Designing a minibinder against ribosomal protein uL18

The target was bacterial uL18, a protein of the large ribosomal subunit that associates with 5S rRNA.

Target sequence: MSKSKNAKRLTRKPRIRKKVSGTEARPRLVVFRSNQHLYAQLVDDVNGVTLASSSTQVLAKEGESLKANKESAAKVGKDIAAKALENKIETVVFDRNGYIYHGKIKSLADGAREGGLKF

Starting binder, 63 residues: QERFLLSDEELDHFERALRQAMREVESGEREGEDAGDPEAQLRAYREGLRRIRRQRALKRAAQ

Folding the sequences together gives this model.
């Protein structure tokens, strides 16, 4: 790991979660991905807990893995929206977590909107 | 307070996913057109791990 690159980026933006914060009533919809999996979570930043989650692993049938792509991302988005509405959560604040708002990330957000979430 | 807590199994799945994602960023194996900013992603992964620890502590306190 390059010392100069790592140190400069970290010190240039100290600690700050300046952009988005979620509450129980209007949680933060966050996306995490690896090369193989997608996760969506509803986060209450006031209490520092995750209220609900969905993922390509949750949607996959037993013994099967669901590939992380635009189609499955939309399904994850729809699933997290369904869980939100079951808990009477209709609005969220979207947080792309340093990903580009494109591809799988955008598809997940679109699926969440189609599932009924407002953001 | 219990209505806000993920199950132990859900927390374990999420923790494994975060650690795998961190390994991919650190090894340079991250792929995809939405890869974006790896350092912002690492910060988000560390935040997720902190939430897991906090949620586990809340579950213990509720028992």
């Amino acid at each position: 790991m390059s010392k100069s690159k790592n140190a400069k980026r970290l010190t240039r933006k100290p600690r700050i979660r300046k952009k988005v914060s979620g509450t129980e009533a209007r949680p933060r919809l966050v996306v995490f991905r690896s090369n193989q999996h997608l996760y969506a979570q509803l986060v209450d930043d006031v209490n520092g807990v995750t209220l609900a989650s969905s993922s390509t692993q949750v949607l996959a049938k037993e013994g099967e893995s669901l590939k992380a792509n635009k189609e499955s991302a939309a399904k994850v988005g729809k699933d997290i929206a369904a869980k939100a509405l079951e808990n009477k959560i209709e609005t969220v604040v979207f947080d792309r977590n340093g990903y580009i708002y494109h591809g799988k990330i955008k598809s997940l957000a679109d699926g969440a909107r189609e599932g009924g979430l407002k953001f | 307070q219990e209505r806000f807590l993920l199950s132990d199994e859900e927390l374990d799945h999420f923790e494994r996913a975060l650690r795998q994602a961190m390994r991919e960023v650190e090894s340079g194996e991250r792929e995809g057109e939405d890869a974006g900013d790896p350092e912002a992603q690492l910060r988000a992964y560390r935040e997720g791990l902190r939430r897991i620890r906090r949620q586990r502590a809340l579950k213990r306190a509720a028992q």

The site spanned a target sheet bearing Phe32, Arg33 and Tyr39, and the loops around Asn35 and Gly98. The binder covered it with two helices and the loop between them. All structures and effects on binding described here came from computation, and none was measured. Each mutant was built on the best design so far, called the working design, and compared with it. Edits always refer to binder residues.

Mutant 1. Arg30Gln/Gly32Asp changed the connecting loop. Binder Arg30 had hydrogen-bonded to the backbone of target Arg33, close to its like charge, and Gly32 had grazed the same residue. For this variant, predicted affinity held steady, and the edits were dropped. Gln30 only brushed target Asn35, and Asp32 found no lasting partner. Relief of repulsion may have offset the lost hydrogen bond.

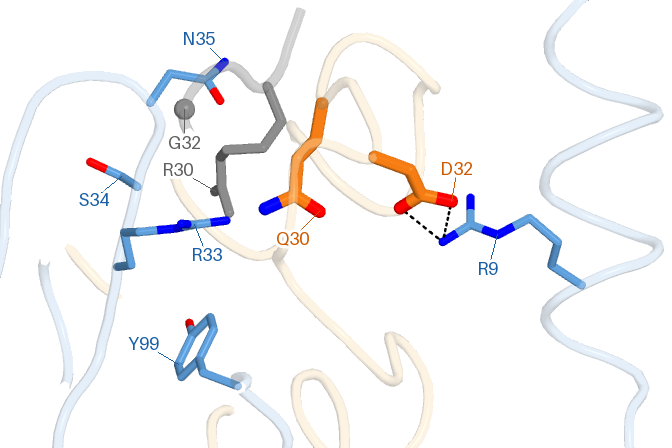
Arg30Gln/Gly32Asp near target Arg33 and Asn35, with old side chains in gray, new ones in orange and target residues in blue. Here and below, any dashes link polar atoms that lie close in one sampled model; the text follows the consensus of the predictions, so the two can differ.

Mutant 2. Glu24Lys/Arg54Leu altered both helices. Binder Glu24 had rested on target Ser34 and Asn35, hydrogen-bonding to the latter's backbone, while Arg54 had lain against target Asn47 and Gly48. The mutant was predicted to lose affinity and was discarded. Lys24 still touched target Asn35 but lacked the bond, and Leu54 scarcely reached Gly48. Either loss could have been responsible.

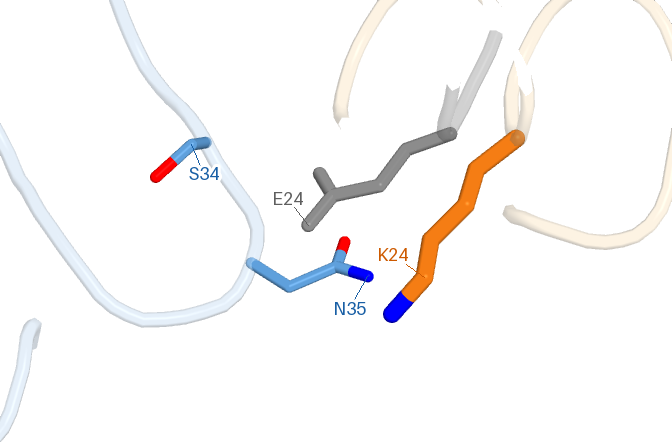
Glu24Lys beside target Ser34 and Asn35.

Mutant 3. Glu31Asp shortened a loop residue that had touched target Asn35 and used its own backbone to hydrogen-bond with Arg33 and Asn35. The computed effect on binding was null, so Glu31 stayed. Asp31 preserved those contacts and added salt bridges to target Arg33 and Lys104. The contacts did not explain why this extra charge pairing brought no benefit.

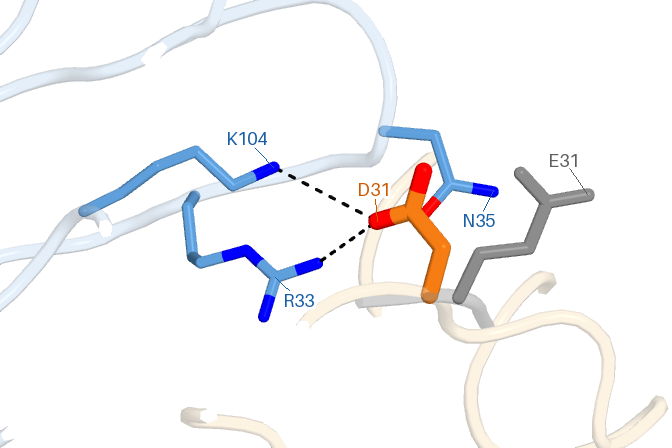
Glu31Asp with target Arg33, Asn35 and Lys104.

Mutant 4. Glu10Asp/Glu39Ser replaced a first-helix residue that had skimmed target Ser53 and a second-helix residue with no stable target contact. In the predictions the pair appeared neutral, and it was not kept. Neither new side chain engaged the target consistently, suggesting that both positions were peripheral.

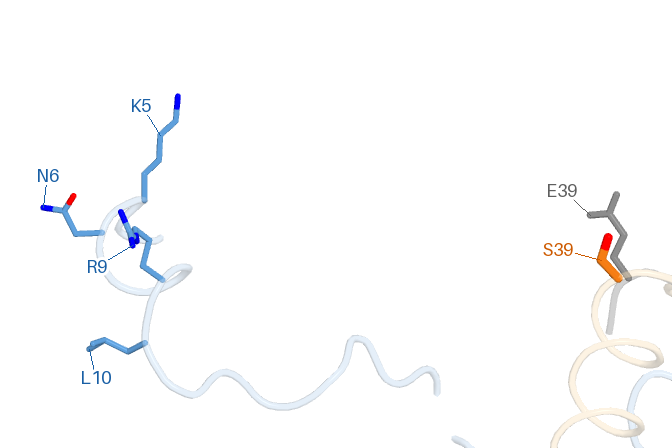
Glu39Ser with target Lys5, Asn6, Arg9 and Leu10.

Mutant 5. Arg51Tyr put a ring on the second helix. The arginine had hydrogen-bonded to target Gln41 and Thr50 and lain across Val43, Gly48 and Val49, near the like charge of Arg28. Predicted binding was flat, and the working design stood. Tyr51 kept the packing and bonded to target Asp45 instead, probably exchanging one set of polar interactions for another of similar worth.

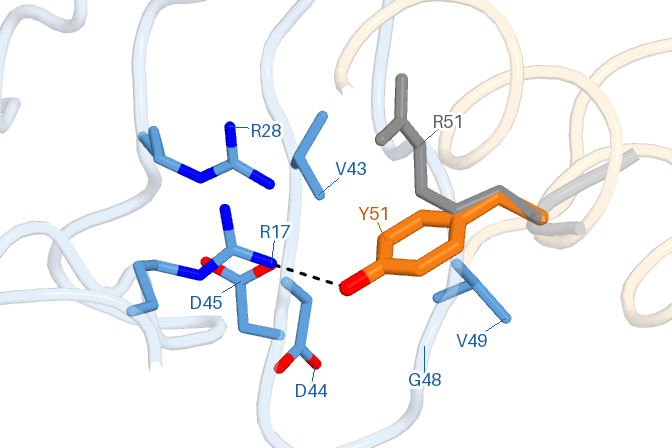
Arg51Tyr among target Arg28, Val43, Asp45, Gly48 and Val49.

Mutant 6. Glu2Pro/Glu31Lys combined an edit near the N terminus, where Glu2 had no regular partner, with a charge reversal at the loop position whose backbone bonded to target Arg33 and Asn35. Modelled affinity improved, and this became the working design. Pro2 made no steady contact, Lys31 retained the backbone bonds, and binder Asp37 settled against target Gly98. These small shifts offered no clear explanation, and neither edit could be credited alone.

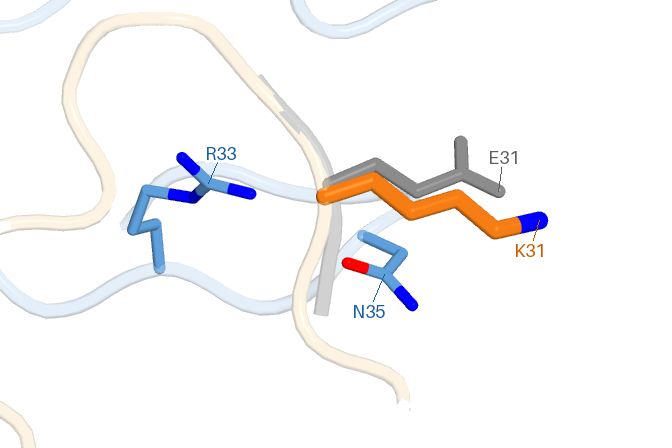
Glu31Lys beside target Arg33 and Asn35.

Mutant 7. Leu5Pro/Arg30Gln changed two loop residues. Binder Leu5 had lightly touched target Leu51 and Asn87, and Arg30 had still bonded to the backbone of target Arg33. The mutant was expected to keep the affinity of the working design and was not adopted. Pro5 rested on target Leu51, and Gln30 on target Arg33. As in mutant 1, simply removing the positive charge at position 30 seemed insufficient.

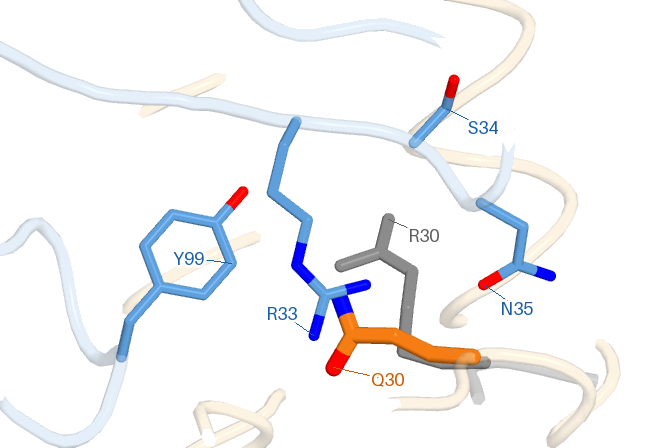
Arg30Gln with target Arg33, Ser34, Asn35 and Tyr99.

Mutant 8. Phe4Leu/Ala35Val resized two nonpolar loop residues. Binder Phe4 had leaned on target Val49, and Ala35 had just reached target Gly98 and Tyr99. The predicted effect on binding was negligible, and both edits were left behind. Leu4 had no persistent contact, while Val35 grazed target Tyr99 and Ile100. New packing by binder Pro2 and Leu6 may have compensated for the missing ring.

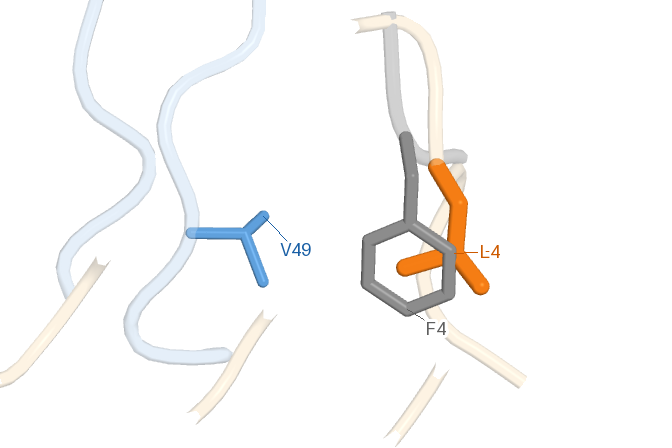
Phe4Leu near target Val49.

Mutant 9. Ala17Gly/Arg30Asp removed a first-helix methyl group that had sat against target Tyr39 and reversed the charge of the loop arginine bonded to target Arg33. In the model, the pair appeared to boost binding, and both edits were carried forward. Asp30 formed a salt bridge with target Arg33, Gly17 only skimmed target Phe32 and Tyr39, and binder His13 gained a hydrogen bond to target Ser55. Turning repulsion into attraction was a plausible cause, consistent with the neutral glutamine mutants, although Asp30 was never tested alone.

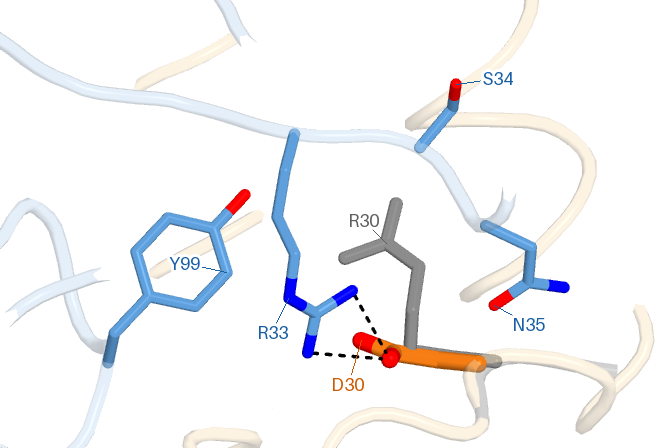
Arg30Asp with target Arg33, Ser34, Asn35 and Tyr99.

Mutant 10. Glu24Asp/Lys31Ile changed two partners of target Asn35. Binder Glu24 had hydrogen-bonded to its backbone and side chain while also touching target Ser34, and the backbone of binder Lys31 had bonded to it too. Predicted binding was down, and the mutant was set aside. Asp24 lost the side-chain bond and the packing against target Ser34, and Ile31 made only glancing contacts. A looser hold on this target loop was the likely reason, with either edit possibly contributing.

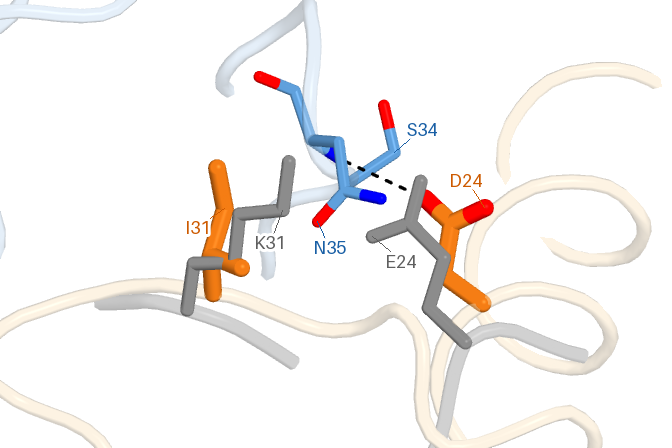
Glu24Asp/Lys31Ile beside target Ser34 and Asn35.

Mutant 11. Asp34Tyr replaced a loop residue that had formed a salt bridge with target Arg33 and hydrogen bonds to the backbones of Ile100, Lys104 and Ile105. For this variant, computed affinity declined sharply, so Asp34 was retained. Tyr34 kept none of those bonds and merely brushed target Arg33, and the binder's first helix lost some packing. The small carboxylate probably anchored the loop in a polar niche unsuited to a bulky, uncharged ring.

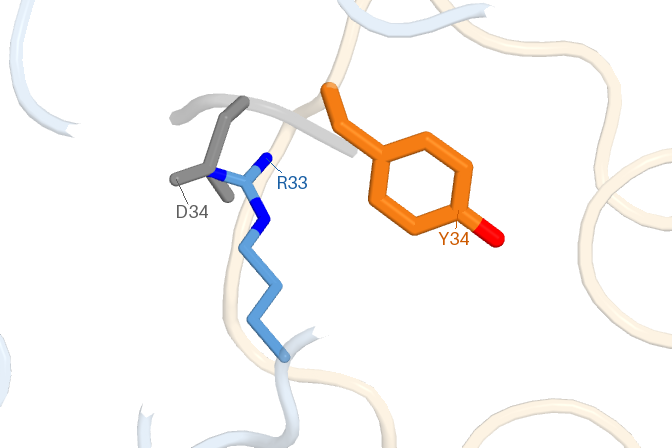
Asp34Tyr near target Arg33, with the old binder laid onto the new pose.

Mutant 12. Gln41Asn shortened a second-helix amide that had rested against target Gly98 and Tyr99. The mutant was predicted to match the working design in affinity and was not taken forward. Asn41 kept that packing and hydrogen-bonded to both residues' backbones, but binder Tyr45 stopped packing against target Tyr99. The gain and loss may have cancelled.

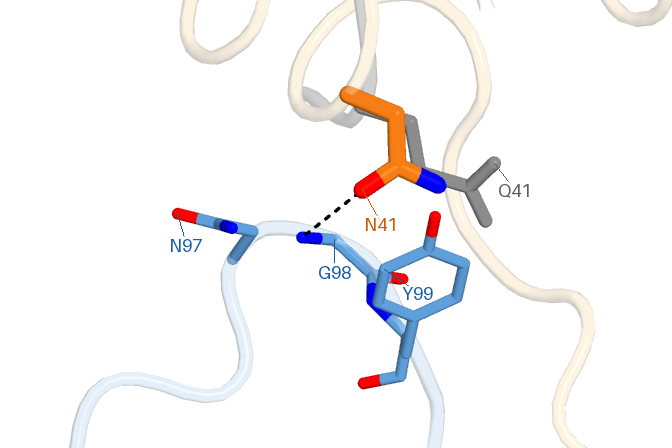
Gln41Asn with target Asn97, Gly98 and Tyr99.

Mutant 13. Asp30Trp/Glu47Trp exchanged two acids for large aromatics. Binder Asp30 had paired with target Arg33, while Glu47, on the second helix, had lacked a steady partner. The computed effect on binding was strongly unfavorable, and the edits were rejected. Trp30 hardly touched target Arg33 and Asn35, Trp47 lay against target Lys19 and Arg28, and binder Glu33 lost its hold on target His102. Losing the salt bridge may have unsettled the loop, though harm from Trp47 could not be excluded.

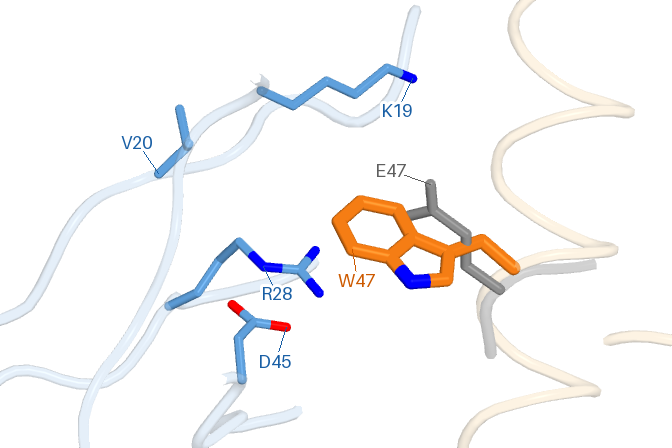
Glu47Trp among target Lys19, Val20, Arg28 and Asp45.

Mutant 14. Leu18Trp enlarged a first-helix residue that had packed against target Phe32. In the predictions this edit appeared to strengthen binding, and it joined the working design. Trp18 contacted both Val30 and Phe32 of the target. The broad indole probably covered this hydrophobic part of the sheet more fully than leucine had.

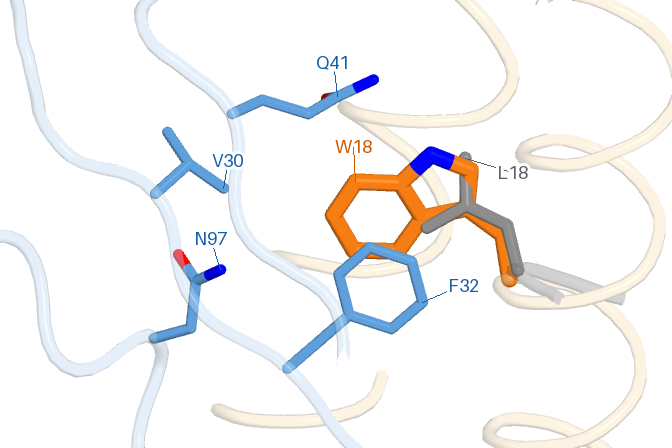
Leu18Trp with target Val30, Phe32, Gln41 and Asn97.

Mutant 15. Arg3Lys/Glu33Thr edited the N-terminal stretch and the connecting loop. Binder Arg3 had made no lasting contact, whereas Glu33 had formed a salt bridge with target Lys70 and lain against His102 and Gly103. Modelled binding was down, and neither edit was kept. Lys3 likewise had no partner, and Thr33 only grazed target Ile100, His102 and Gly103. The contacts pointed to lost charge and reach at position 33, though that edit was not isolated.

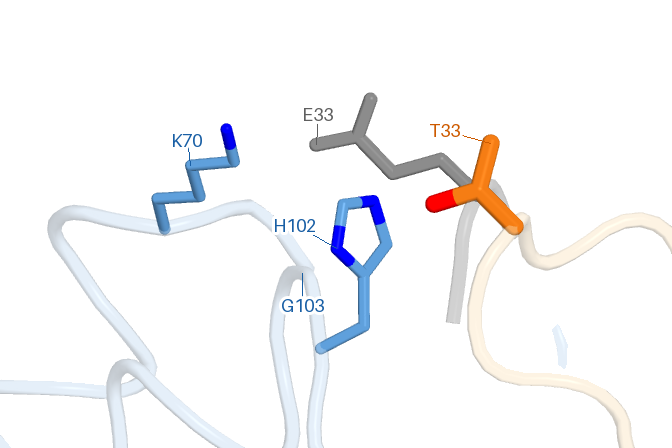
Glu33Thr near target Lys70, His102 and Gly103.

Mutant 16. Glu24Asn placed a shorter, neutral side chain where the first-helix glutamate had touched target Ser34 and bonded to both the backbone and side chain of Asn35. Predicted affinity declined steeply, and Glu24 stayed. Asn24 kept only the bond to the Asn35 side chain, and binder Glu29 lost its backbone bond to that target residue. Together with the lysine and aspartate mutants, this suggested that the position needed glutamate's combination of length and carboxylate.

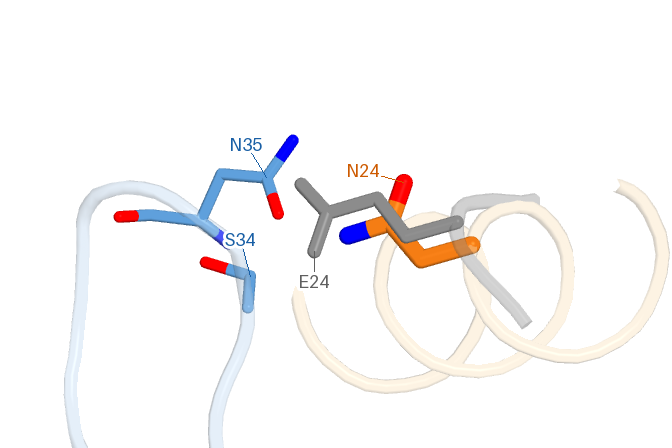
Glu24Asn beside target Ser34 and Asn35.

The best design overall was mutant 14, carrying Glu2Pro/Ala17Gly/Leu18Trp/Arg30Asp/Glu31Lys. Its predicted binding was far better than that of the starting binder, and its interface was modelled with confidence.

Final sequence: QPRFLLSDEELDHFERGWRQAMREVESGEDKGEDAGDPEAQLRAYREGLRRIRRQRALKRAAQ

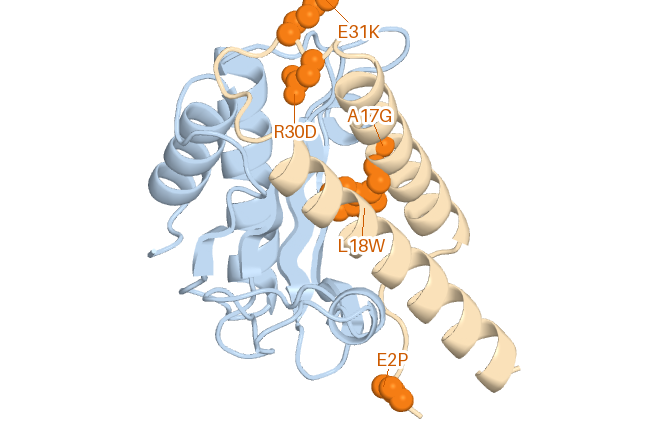
The final complex, with the target in pale blue, the binder in pale orange and side chains that differ from the start as orange spheres.

Against this target, the predictions favored aromatic cover for the sheet and well-placed acids around it. On the first helix, that meant Trp18 over target Val30 and Phe32, beside the unedited binder Phe14, and Glu24 reaching target Ser34 and Asn35. In the connecting loop, it meant Asp34 pairing with target Arg33 and bonding to the backbone around Lys104. Single edits supported the choices at positions 18, 24 and 34. Paired edits gave less direct support to binder Asp30 facing target Arg33, and binder Glu33 facing target Lys70.

The second helix added packing and hydrogen bonds through binder Gln41, Tyr45 and Arg51, and tolerated asparagine at 41 or tyrosine at 51. Extra salt bridges were no guarantee of better predicted binding, as binder Asp31 showed. The predictions argued most strongly against replacing binder Asp34 with a bulky ring or Glu24 with a short neutral residue. With less certainty about the individual edits, they also favored avoiding lysine or aspartate at 24, tryptophan at 30 and threonine at 33.